Client: The target is a DUF3168 domain-containing protein from Hyphomicrobiales.

Target sequence: MTASPAWALQAALFAHLAAHADLMALLGGVHLHDDVPEEAAFPYVTLGDTETRDWSTQTRRGHEHRVTLHVWSRHKGRREVQAIIAALDDALDGAAPSLDGHVLVNLRTVFWHALRDTDGETYHGIVRLRAVTEPAA

Starting minibinder: MVMRMVMKIKDQNLLERVISVIDEFVFDENITIGVATIDEGIYEVQVEGDTEEEAKRLAENLLEELRRNGISPEELILGASVGPKNQ

Consultant: The structures and binding changes are all computed predictions, and none is confirmed by measurement.

Client: Is the binder substitution N30->Y good or bad for binding?

Consultant: Neither, by prediction. In a binder loop, N30 hydrogen-bonds through its backbone to target R108. Tyrosine gives that up and rests against target R130, possibly an even trade. The starting design remains the reference for comparison.

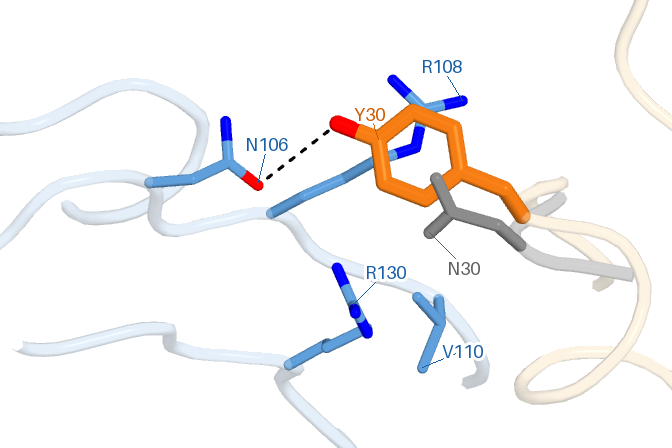
N30->Y near target R108 and R130, with the old side chain gray, the new one orange and target residues blue. Each close-up shows one of several predicted models, with close polar atoms joined by dashes; a bond that most other predictions lack is treated as absent in the text.

Client: Real talk, is D23->A bad news for binding?

Consultant: No, the predicted news is neutral. D23, on the binder's first helix, touches target F111 and forms a salt bridge with target R128. Alanine keeps only the F111 contact, and some contacts shift elsewhere. The bridge appears dispensable.

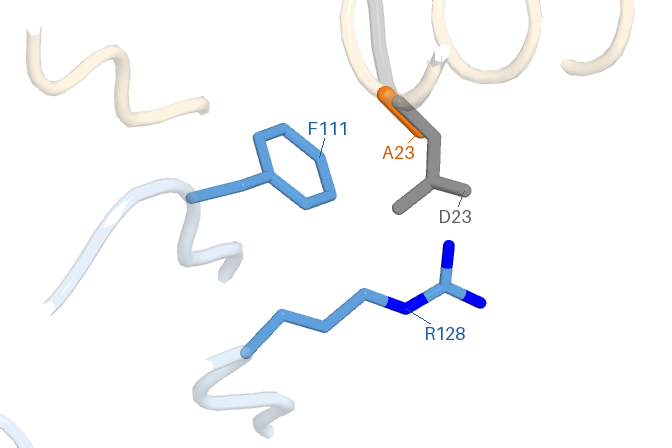
D23->A beside target F111 and R128.

Client: Does I38->R retain, exceed or fall short of the reference's binding?

Consultant: It is predicted to retain it. Either residue, on the binder's second strand, hydrogen-bonds to target R78 through its backbone, which may explain why such a different side chain is tolerated.

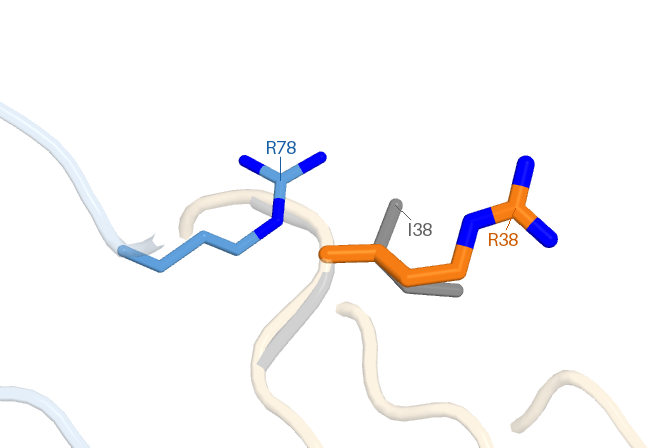
I38->R beside target R78.

Client: Good or bad for binding: F27->D?

Consultant: Neither, as modelled. On the binder's first helix, F27 lies against target R66, V110, R128 and R130. Aspartate replaces that packing with a salt bridge to R66, while other contacts rearrange. In this arginine-rich patch, charge pairing may compensate for the missing ring.

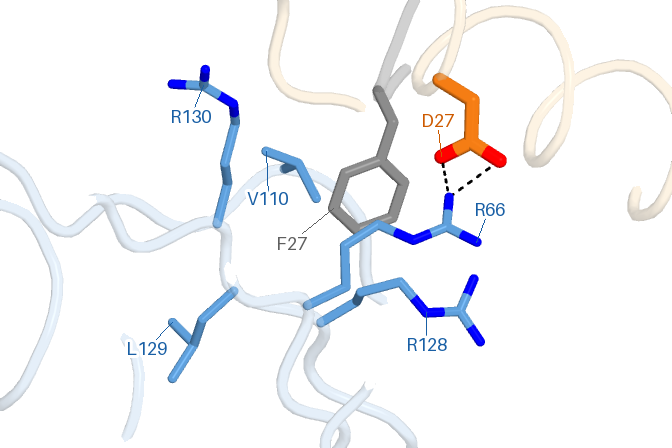
F27->D among target R66, V110, R128 and R130.

Client: Is T37->Q bad news for binding?

Consultant: No, good news: predicted binding rises. On the binder's second strand, T37 pairs backbone to backbone with target A114, also bonds to that backbone through its hydroxyl, and makes a backbone hydrogen bond to target R78. Glutamine keeps only the backbone pairing, but now lies along target L115 and hydrogen-bonds to the backbone of target R116. Its longer reach probably helps. This variant becomes the reference.

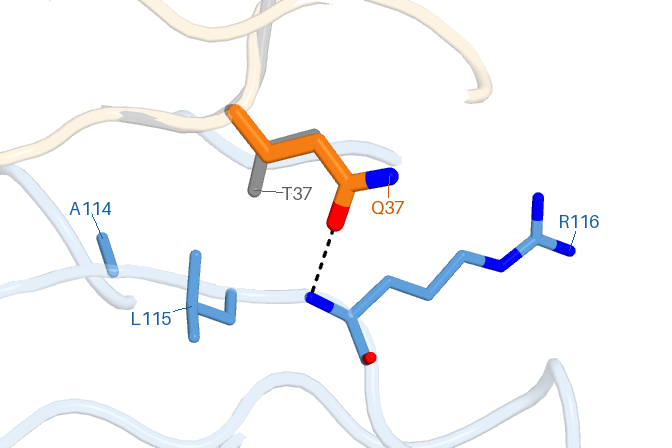
T37->Q alongside target A114, L115 and R116.

Client: Does T51->S match, beat or trail that new reference?

Consultant: It matches it in predicted binding. Neither residue in this binder loop makes lasting contact with the target. A salt bridge appears between binder E24 and target R66, without evident benefit.

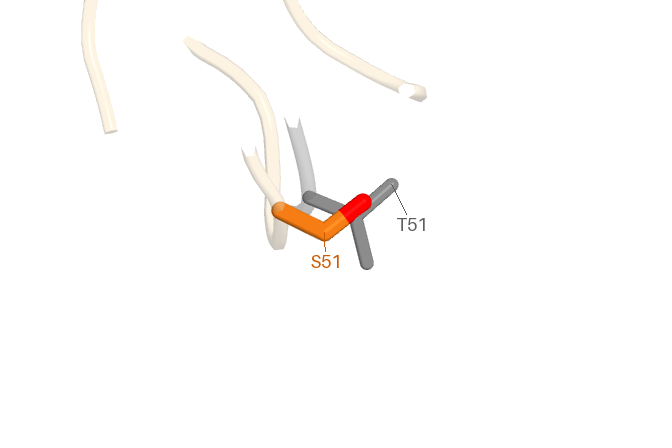
T51->S, with no target residue close enough to draw.

Client: Is I33->L good or bad for binding?

Consultant: Bad, by prediction, so I33 stays. Both residues, on the binder's second strand, make backbone hydrogen bonds with target V110 and W112, so the contacts don't explain the drop. Isoleucine branches close to the backbone and generally favors strands, which might matter here.

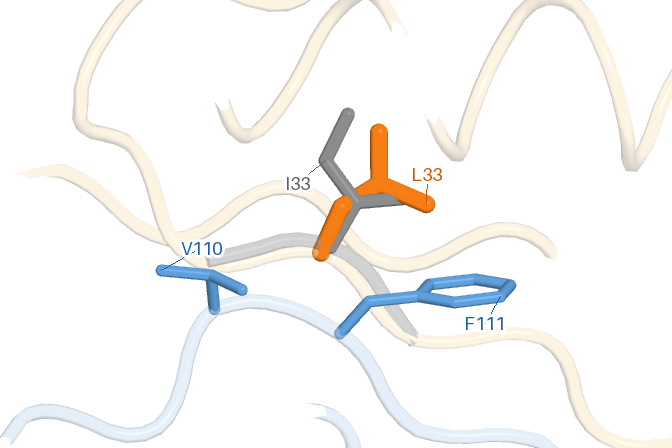
I33->L near target V110 and F111.

Client: Frankly, is V26->Y bad news?

Consultant: No, it is neutral for modelled binding. V26, on the binder's first helix, touches target V110, and tyrosine reaches target F111 too. Binder I31 gains a backbone bond to target R108, but binder I19 loses target F111 and binder F27 loses target V110 and R128. The gains and losses may cancel.

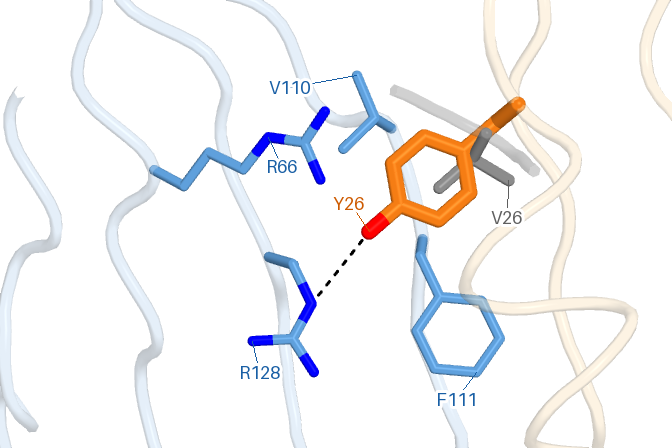
V26->Y among target R66, V110, F111 and R128.

Client: Does I22->A retain, exceed or fall short of the reference's binding?

Consultant: It is predicted to exceed it. I22, on the binder's first helix, presses against target F111, whereas alanine only grazes the ring. Binder V26 and I33 now contact F111 instead, suggesting that a smaller side chain lets its neighbors settle around it. I22->A joins T37->Q in the reference.

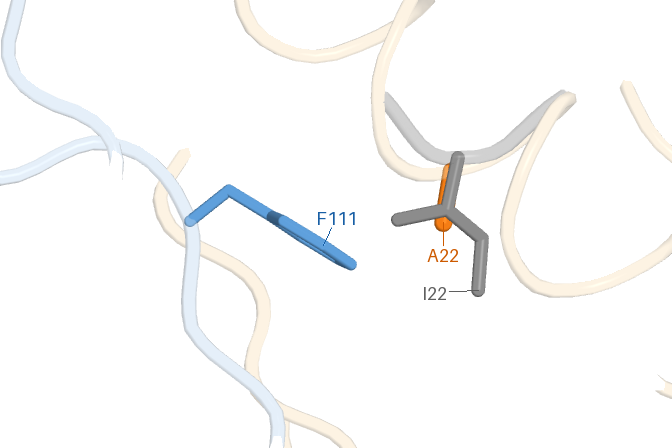
I22->A beside target F111.

Client: Good or bad for binding: D23->S?

Consultant: Neither, the prediction says. Serine keeps this helix position against target F111 and replaces the salt bridge to target R128 with a hydrogen bond. As in the alanine trial, the negative charge seems optional.

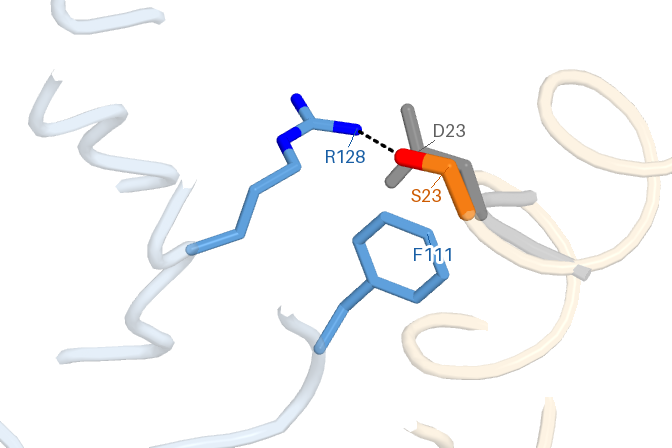
D23->S beside target F111 and R128.

Client: Real talk, is Q46->V bad news?

Consultant: Yes, predicted binding suffers, so Q46 stays. Both residues touch target W112 from the binder's third strand, leaving the cause unclear. The longer glutamine may cover the broad tryptophan ring better than valine can.

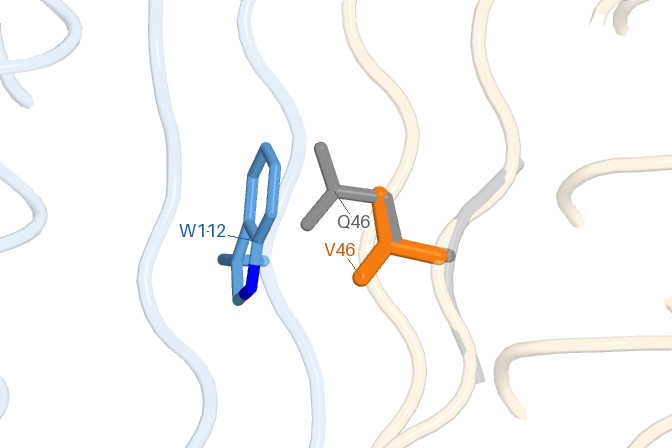
Q46->V beside target W112.

Client: Does I38->V match, beat or trail the reference?

Consultant: It matches it in computed binding. In the reference, binder I38 leans on target R78, while valine makes a backbone hydrogen bond to it. Binder E40 also gains a salt bridge to target R116. Together with the arginine trial, this suggests a permissive strand position.

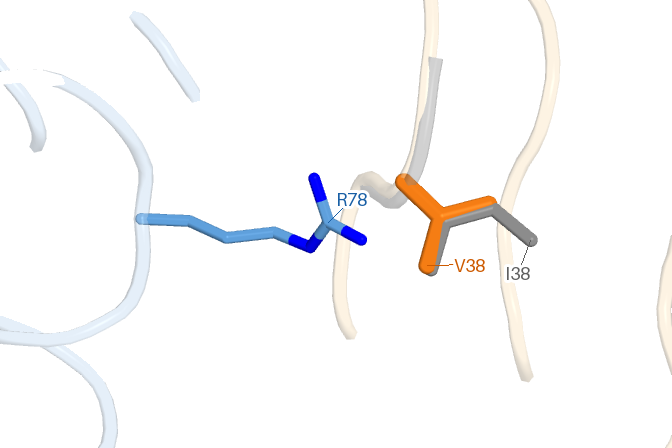
I38->V beside target R78.

Client: Is E24->G good or bad for binding?

Consultant: Neither, as computed. E24, on the binder's first helix, has no persistent target contact in the reference, and glycine has none either. The bridge between binder E40 and target R116 appears here too, again with no clear advantage.

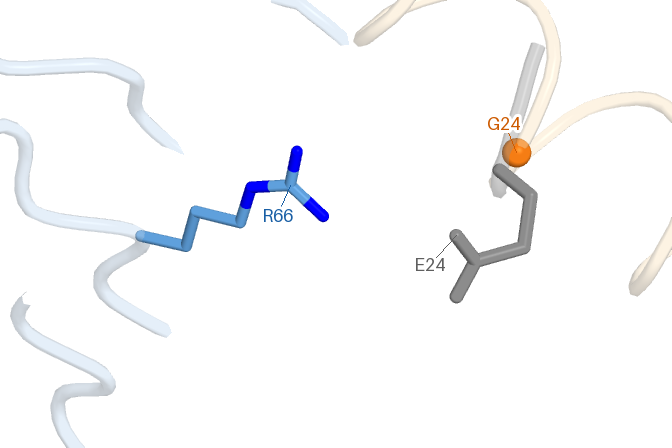
E24->G near target R66.

Client: Is I33->Y bad news for binding?

Consultant: Yes, predicted binding suffers badly. Binder I33 now rests against target F111. Tyrosine loses that contact, although the backbone bonds to target V110 and W112 survive. Binder V26 also loses target V110 and F111, and binder F27 loses target R128. New contacts elsewhere, including binder A22 with target F111, don't make up for it. The bulky ring plausibly disturbs how the helix and strand sit together on the target. I33 stays.

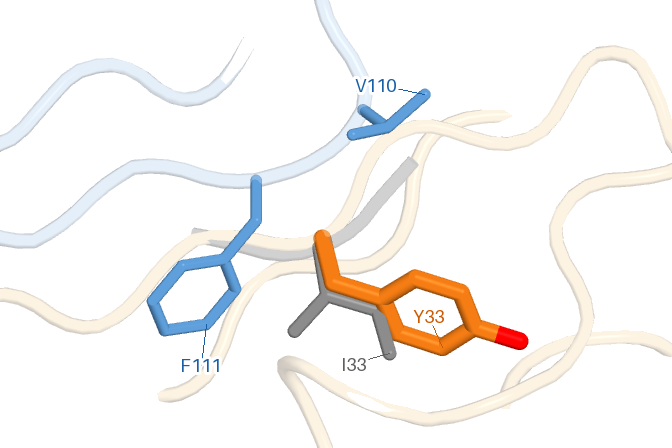
I33->Y near target V110 and F111.

Client: Does V26->A retain, exceed or fall short of the reference's binding?

Consultant: It is expected to exceed it. Valine touches target V110 and F111, and alanine keeps only V110. Nearby, binder D23 gains a salt bridge to target R66, and binder F27 exchanges target R128 for E64. Binder N30 and T32 lose side-chain hydrogen bonds to target R108, while N30 gains a backbone one. The helix may seat itself differently, though size alone isn't the explanation, since tyrosine is tolerated here in an earlier reference. V26->A is carried forward.

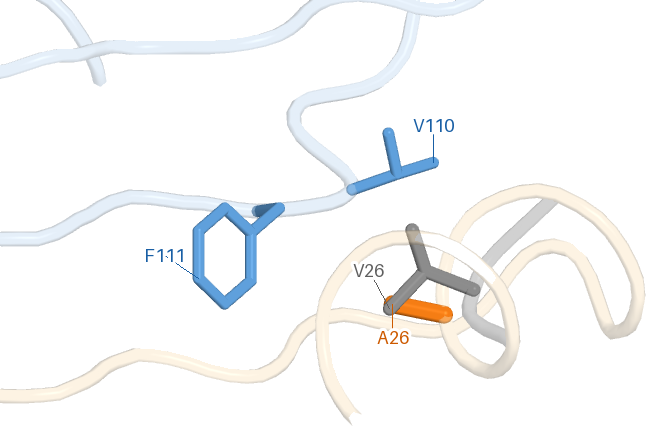
V26->A beside target V110 and F111.

Client: Good or bad for binding: A36->I?

Consultant: Neither, by prediction. A36, on the binder's second strand, touches target W112. Isoleucine also reaches target R78, Q82 and A114, and binder I19 picks up target L115. The contacts don't reveal why this broader footprint brings no gain, and A36 stays.

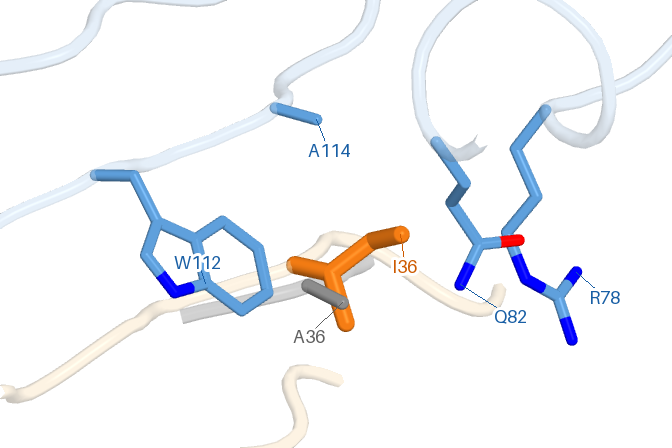
A36->I among target R78, Q82, W112 and A114.

Client: Which design ranks best overall?

Consultant: The one combining I22->A, V26->A and T37->Q. Its predicted binding is far better than the starting design's, and its interface is modelled with confidence.

Its sequence: MVMRMVMKIKDQNLLERVISVADEFAFDENITIGVAQIDEGIYEVQVEGDTEEEAKRLAENLLEELRRNGISPEELILGASVGPKNQ

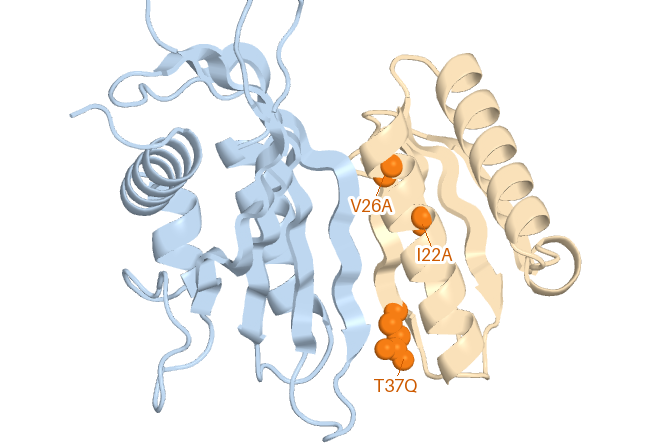
The whole final complex, with the target pale blue, the binder pale orange and the side chains changed by I22->A, V26->A and T37->Q as orange spheres.

Client: What does this target want from a binder?

Consultant: The predictions favor a binder strand paired with the target's own, with binder I33, V35 and Q37 bonding to the backbone of target V110, W112 and A114. At binder position 33 they favor isoleucine, hydrophobic and suited to a strand, against target F111. At 37 they favor glutamine, long and polar enough to lie along target L115 and bond to target R116. Glutamine also beats valine at binder position 46, against target W112.

On the binder's helix, they favor small alanines at 22 and 26, with I19 and D23 covering target F111 and F27 lying against target R66 and R130. Binder positions 23, 24, 27, 30, 36, 38 and 51 tolerate the substitutions tried without improving, so an added contact or salt bridge is not enough to expect a gain. The predictions argue against valine at 46, leucine at 33 and, most strongly, tyrosine at 33.